# Fitting an antibody to a Ligilactobacillus tail protein

On the tail protein from Ligilactobacillus, our antibody Fv covers a largely helical surface with two distinct sides. The heavy chain lies over a stretch rich in aspartate and glutamate, broken by a few hydrophobic side chains. The light chain lies mostly over a cluster of lysine and arginine.

Target sequence: MKITLEKLPFKKKTYDVKQSVKNMRKTYKLQLVFSQNGDMKGKTDEELVEQMLDTFDEAINYVSSLLKLNDKQADELEDLSQDELLDTANKIAMSLMGIKEEDIKEDNKKK

Starting antibody: VH: QVQLVQSGAEVKKPGASVKVSCKASGYTSKNNQYHWVRQAPGQGLEWMGYIRLNVGLPKYNEKFKGKATMTSDTSASTAYMELSSLRSDDTAVYYCARIKGYGYQLGYWGQGTTVTVSS VL: DIVMTQSPSTLSASVGDRVTITCKASQSILSDLAWYQQKPGKAPKLLISDADDLESGVPSRFSGSGSGTEFTLTISSLQPDDFATYFCQQYFRKPLTFGQGTKLEIK

Folding the sequences together gives this model.
């Protein structure tokens, strides 16, 4: 599956990502991580910061693994904004799960 | 290649403290986490937590919260772990380790620091 | 906490034998599992990540398999250098947890 990721800090923007069972498992884990990061109850400010940093690590690991980035490229993902990183990770995840950005936009128009 | 060099063996009395250091060399920018793992004599491995070197922000295994204090010195590429109120059952080898690859698998290990707590 | 249970605790085998070490997770960890080898007086050495990805420089006689809750480490033909203690470790969720270890001894 070819996925174009315009927000990457690399010259190469288009990647061939295999829709393997292994990659789908990584995708489902990322979705689970994202669903759990809304829980702020009973946490100190320090714990919330650590939780957010862990979410960035999980997103960087996901993007790096799915795109087969080398160590230097993975380090360059640290230079993305939060929104750029999470949007990149989500675009890969939605593509592998068969959810297209156009389908989301069409649903919003009909409302 | 990442190399991790730890401070030397320590012999302490119950109630004392000990501070173990872990200095990294080589390329280390990826996942700026220094993990700590202990191994009591003849026992398995136990994850204690990590510290993010550049931020100085630890994440503890709850089991070791209050026992261990993790700190860092970014300019020296060094992580520290202090163990307080030492007991005989704190006798162990303490390893620092770093992630290799994409995940939390630990591919780079220090040589270990033996801490012996005896009266 | 995710409990990792290894079996057997001790395994006696001869050079040339095929051996299998099993690791069971108390809940699904997908494929977020590593295997380590440890020799006396030394730090653990990473052998396998992502359940089945062999680390660079590790001999091809080592292999990993499994997903979800059950995982295996297989050594297809034991060599003298392979007598050690083996640990599995999950990294699906913190705290990271290790199995109790499997000591592989010469018969």
């Amino acid at each position: 599956m070819k996925i174009t990721l315009e927000k990457l800090p690399f010259k190469k923007k288009t990647y061939d990502v295999k829709q393997s069972v292994k990659n789908m498992r990584k995708t489902y884990k990322l979705q689970l991580v994202f669903s759990q990061n809304g829980d702020m109850k009973g946490k100190t400010d320090e714990e919330l910061v650590e939780q957010m940093l862990d979410t960035f690590d999980e997103a960087i690991n996901y993007v790096s693994s799915l795109l087969k980035l080398n160590d230097k490229q993975a380090d360059e993902l640290e230079d993305l904004s939060q929104d750029e990183l999470l949007d990149t990770a989500n675009k890969i995840a939605m593509s592998l799960m068969g959810i297209k950005e156009e389908d989301i936009k069409e649903d919003n128009k009909k409302k | 290649q990442v190399q991790l060099v730890q401070s030397g063996a320590e012999v302490k009395k119950p109630g004392a403290s000990v501070k173990v250091s872990c200095k990294a060399s080589g390329y280390t920018s990826k996942n700026n986490q220094y993990h700590w793992v202990r191994q009591a004599p003849g026992q398995g491995l136990e994850w204690m937590g990590y510290i993010r070197l550049n931020v100085g922000l630890p994440k503890y295994n709850e089991k070791f919260k209050g026992k261990a204090t993790m700190t860092s010195d970014t300019s020296a590429s060094t992580a520290y772990m202090e163990l307080s109120s030492l007991r005989s059952d704190d006798t162990a080898v303490y390893y620092c380790a770093r992630i290799k690859g994409y995940g939390y698998q630990l591919g780079y290990w220090g040589q270990g620091t033996t801490v012996t707590v005896s009266s | 906490d995710i409990v990792m249970t290894q079996s057997p605790s001790t395994l006696s085998a001869s050079v040339g034998d095929r051996v299998t070490i099993t690791c069971k997770a108390s809940q699904s960890i997908l494929s977020d599992l590593a295997w380590y080898q440890q020799k006396p007086g030394k730090a653990p050495k990473l052998l396998i990540s992502d359940a089945d990805d062999l680390e660079s420089g590790v001999p091809s006689r080592f292999s990993g398999s499994g997903s979800g809750t059950e995982f295996t480490l297989t050594i297809s033909s034991l060599q003298p250098d392979d007598f050690a203690t083996y640990f599995c470790q999950q990294y699906f969720r913190k705290p990271l947890t290790f199995g109790q270890g499997t000591k592989l001894e010469i018969k």

Every structure and outcome described here comes from computational prediction rather than measurement. Antibody residues carry H: for heavy or L: for light and are numbered sequentially along each chain, while target residues have no prefix. Each step makes one edit to the reference, the best design so far.

## The second heavy loop and third light loop

Step 1 changes H:Arg52 to Gln, and predicted affinity falls. The arginine lies against Glu50 and Leu53 and forms salt bridges with Glu50 and Asp57, whereas the shorter, neutral glutamine only grazes Asp57. Nearby H:Tyr50 also loses its hold on Glu50. New contacts from the first heavy loop to Asp75 and Glu78 apparently cannot compensate, and arginine stays.

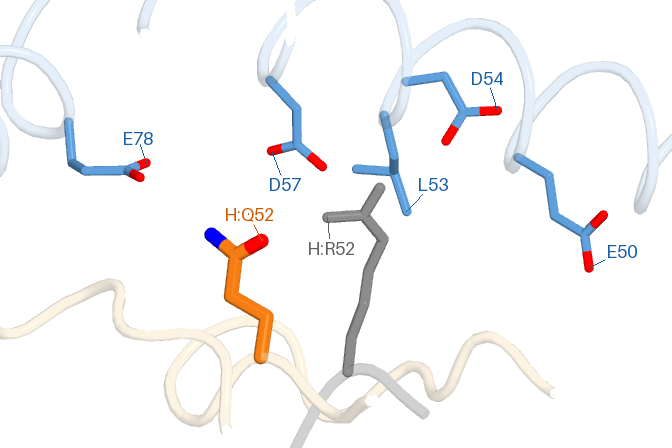
H:Arg52 to Gln near Glu50, Leu53 and Asp57, with the old side chain in gray, the new one in orange and target residues in blue. The close-ups each come from a single predicted structure, whose polar contacts are dashed; only those that persist from model to model count as bonds in the text.

Step 2, L:Arg93 to Ser, leaves predicted binding about level. Neither side chain makes lasting contact with the target from this spot in the third light loop, and the edit is not kept.

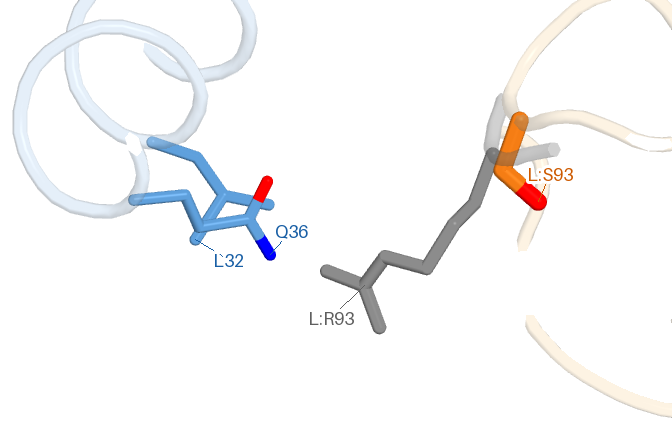
L:Arg93 to Ser, shown with the target's Leu32 and Gln36.

In step 3, H:Leu57 to Lys is predicted to weaken binding. Leucine, in the second heavy loop, rests against Glu46, Val49 and Glu50, while lysine merely brushes Glu50. A positive charge looks attractive beside glutamates, but the result suggests that hydrophobic packing matters more here. Leucine remains.

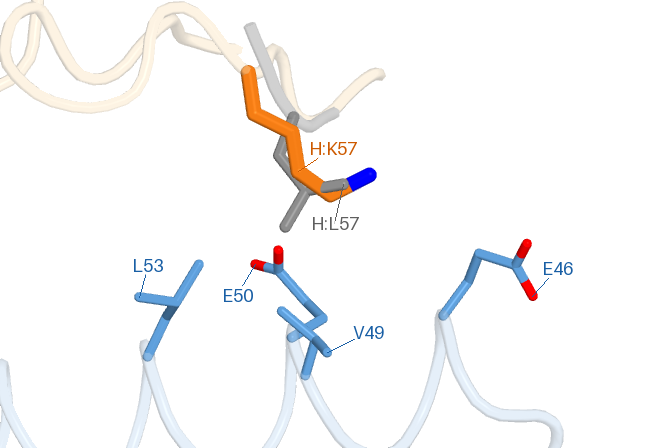
H:Leu57 to Lys beside Glu46, Val49, Glu50 and Leu53.

Step 4 takes L:Arg93 to Gln, with little change in predicted affinity. Glutamine, like arginine, finds no stable partner on the target, so the starting design is still the reference.

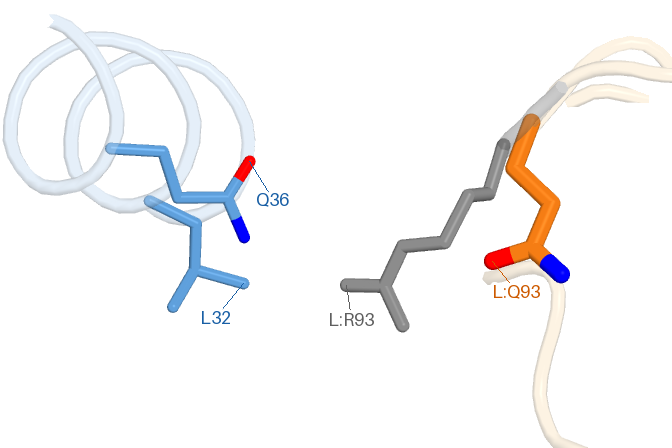
L:Arg93 to Gln, with Leu32 and Gln36 in view.

Step 5, H:Pro58 to Thr, comes out ahead in the prediction and becomes the reference. Proline has no consistent target contact and threonine only skims Glu50, so the contacts do not explain the gain. Removing proline's ring may let the backbone beside H:Leu57 settle differently, though that is conjecture.

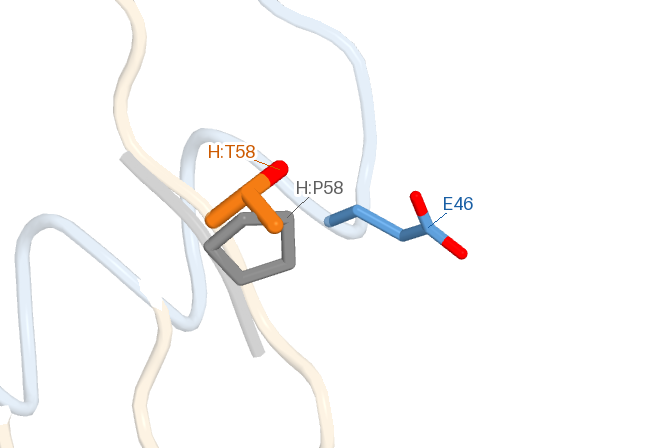
H:Pro58 to Thr, shown with the target's Glu46.

## The basic patch and the heavy loops across from it

Step 6 changes L:Ser31 to Val and is predicted to strengthen binding. Serine, in the first light loop, hardly reaches Arg25, but valine nestles against Lys22, Arg25 and Lys26. Its neighbors add packing too: L:Leu30 against Tyr28, L:Asp50 against Lys26 and L:Asp52 against Lys22.

Lysine and arginine carry their charges on long hydrocarbon stems. Valine plausibly covers those stems while leaving the tips free for salt bridges. The reference now holds both H:Thr58 and L:Val31.

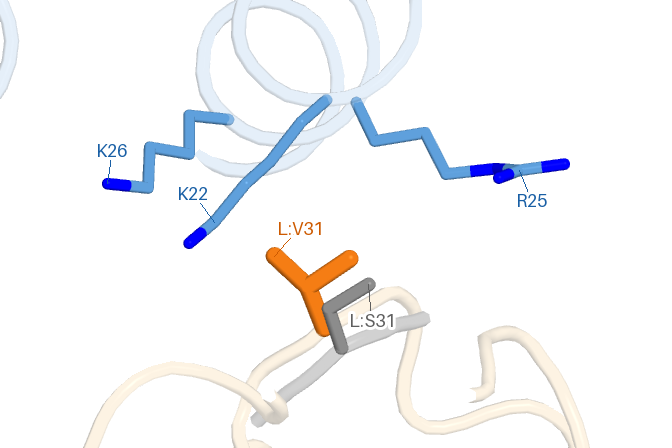
L:Ser31 to Val beside Lys22, Arg25 and Lys26.

With step 7, H:Leu53 to Ala, predicted affinity holds steady. Although this position adjoins H:Arg52, neither leucine nor alanine engages the target. H:Tyr104 picks up contact with Asp57 to no evident benefit, and the edit is set aside.

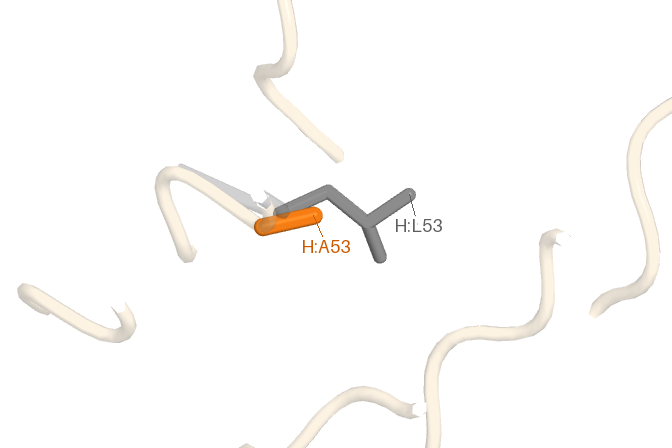
H:Leu53 to Ala, with no target residue near enough to show.

Step 8, H:Leu57 to Arg, gives a far poorer predicted binder and is dropped. In the current reference, leucine covers Glu46 and Val49, and arginine retains only Val49. Packing also disappears between H:Arg52 and Glu50, and between L:Val31 and Lys22 and Lys26. Together with the lysine result, this suggests that a long, positive side chain fits badly here and may disturb how the whole antibody sits.

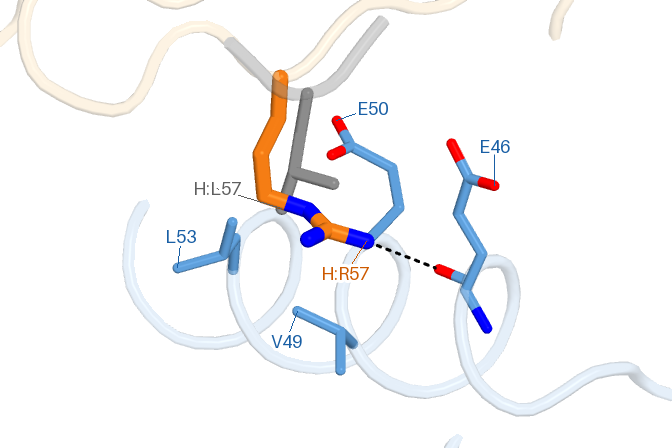
H:Leu57 to Arg among Glu46, Val49, Glu50 and Leu53.

Step 9 changes H:Thr28 to Ile in the first heavy loop, and the prediction scarcely moves. Neither residue settles onto the target. A hydrogen bond appears between H:Tyr104 and Asp57, but the reference stands.

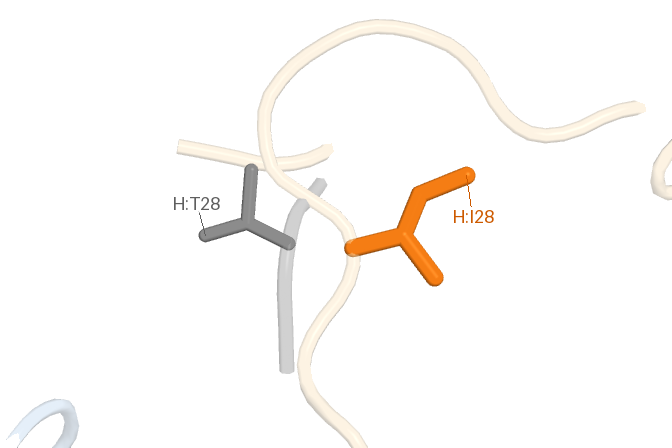
H:Thr28 to Ile, with no target residue within drawing range.

## Along the acidic helices

Step 10, H:Tyr104 to Leu in the third heavy loop, comes out about even in the prediction. Tyrosine's hydrogen bond to Asp54 goes, and leucine makes no lasting contact in its place. Meanwhile H:Arg52 trades its Glu50 salt bridge for one with Asp54, and H:Leu57 and H:Lys59 take over packing against Glu50. This rearrangement may offset the loss. The reference keeps tyrosine.

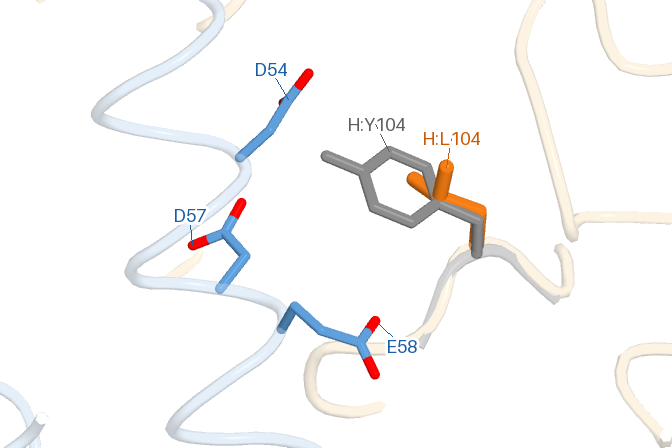
H:Tyr104 to Leu near Asp54, Asp57 and Glu58.

In step 11, H:Tyr102 to His is predicted to diminish binding. This tyrosine starts out near Asn61, Ser64 and Ser65, but in the current reference it lies among Asp57, Ile60, Asn61, Ala74, Asp75 and Glu78, hydrogen bonding to Asp75 and Glu78. Histidine instead rests on Asn61, Ser64 and Ser65 without those bonds. Tyrosine's larger ring and hydroxyl seem better suited to spanning the helices, and it is retained.

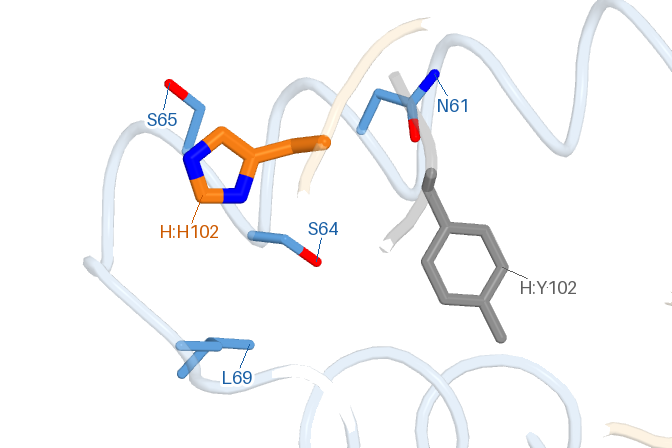
H:Tyr102 to His near Asn61, Ser64, Ser65 and Leu69, with the old binder overlaid on the new pose.

Step 12 takes H:Ser29 to Leu and makes no clear difference to predicted binding. Serine just reaches Asp75, while leucine leans on Asp71 and Asp75. A hydrophobic group may gain little against these short, charged side chains. The edit is not carried forward.

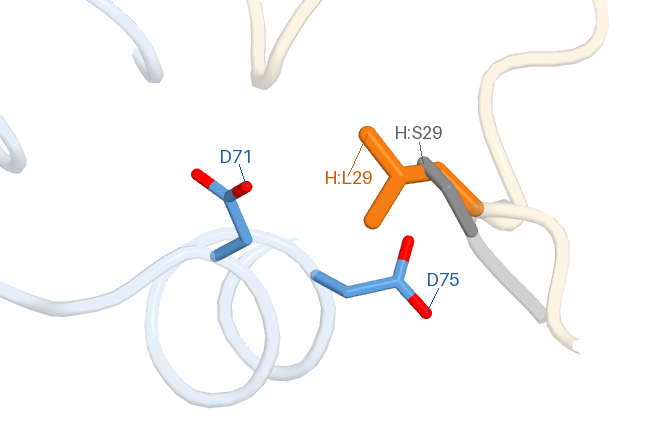
H:Ser29 to Leu alongside Asp71 and Asp75.

Step 13, H:Gln33 to His, comes out behind in the prediction. Both side chains hydrogen bond to Asp57 from the first heavy loop, so the contacts leave the drop unexplained. Perhaps a flexible amide fits more comfortably than a rigid ring. Glutamine stays.

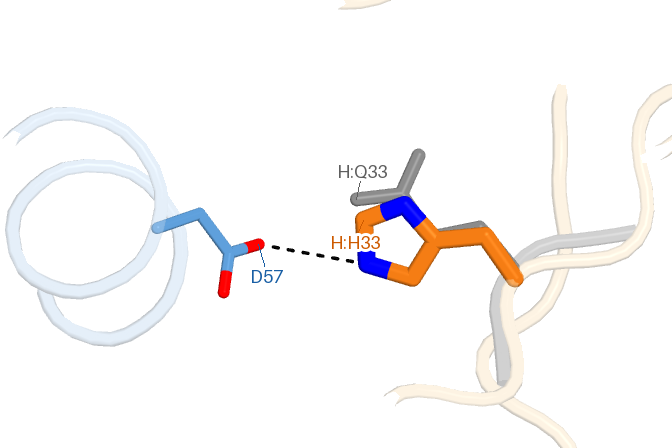
H:Gln33 to His next to the target's Asp57.

Step 14 changes H:Lys100 to Arg in the third heavy loop, and predicted affinity is much the same. Lysine's glancing contact with Asp71 becomes a salt bridge. Pairing charges also means stripping water from them, which may cancel the benefit. The reference is unchanged.

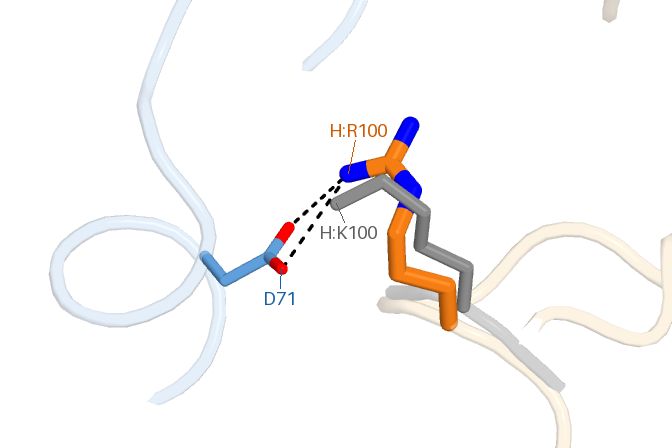
H:Lys100 to Arg, shown with Asp71.

Step 15, H:Arg52 to Thr, is predicted to weaken binding sharply and is discarded. Threonine keeps none of arginine's contacts with Glu50, Leu53 or Asp57. As with glutamine, H:Tyr50 lets go of Glu50 and H:Leu57 of Glu46, and new contacts around Asp71 and Lys72 do not make up the difference. Arginine's reach and charge probably help seat the whole loop.

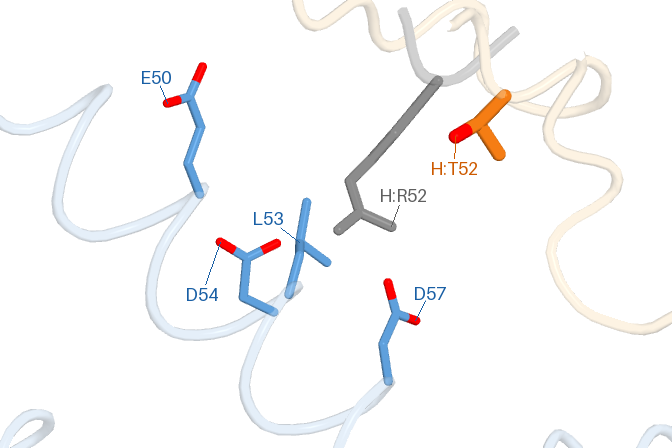
H:Arg52 to Thr near Glu50, Leu53, Asp54 and Asp57.

## The interface as a whole

The best design is the reference from step 6, combining H:Pro58 to Thr with L:Ser31 to Val. It is a far better predicted binder than the starting antibody, and its interface is modelled with confidence.

Final antibody: VH: QVQLVQSGAEVKKPGASVKVSCKASGYTSKNNQYHWVRQAPGQGLEWMGYIRLNVGLTKYNEKFKGKATMTSDTSASTAYMELSSLRSDDTAVYYCARIKGYGYQLGYWGQGTTVTVSS VL: DIVMTQSPSTLSASVGDRVTITCKASQSILVDLAWYQQKPGKAPKLLISDADDLESGVPSRFSGSGSGTEFTLTISSLQPDDFATYFCQQYFRKPLTFGQGTKLEIK

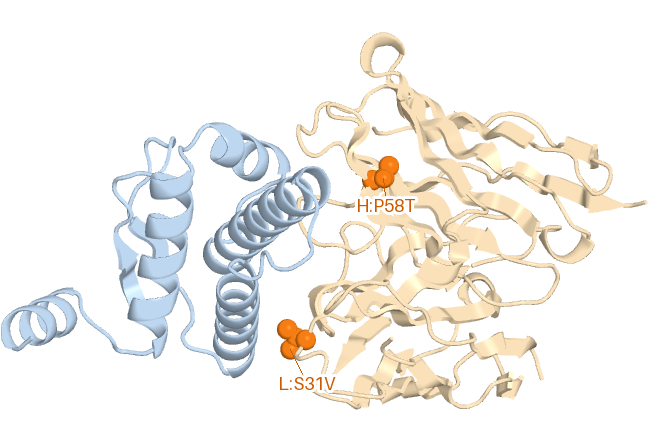
The final complex, with the target in pale blue, the antibody in pale orange and side chains that differ from the start as orange spheres.

On the acidic side, the predictions favor a long, positive arginine at H:52, a hydrophobic leucine at H:57, a tyrosine spanning the helices at H:102 and a glutamine facing Asp57 at H:33. They also prefer threonine to proline at H:58, for unclear reasons.

On the basic side, they favor a small hydrophobic valine at L:31. Around it, L:Asp32, L:Asp50, L:Asp52 and L:Asp53 pair with target lysines while L:Leu30 and L:Phe92 supply packing, although no step tests those residues.

The predictions argue against shorter, neutral residues at H:52, lysine or arginine at H:57, and histidine at H:33 or H:102. They are largely indifferent to the edits tried at H:28, H:29, H:53, H:100, H:104 and L:93. Even on this highly charged surface, they favor opposite charge only at particular sites, with hydrophobic packing beside it.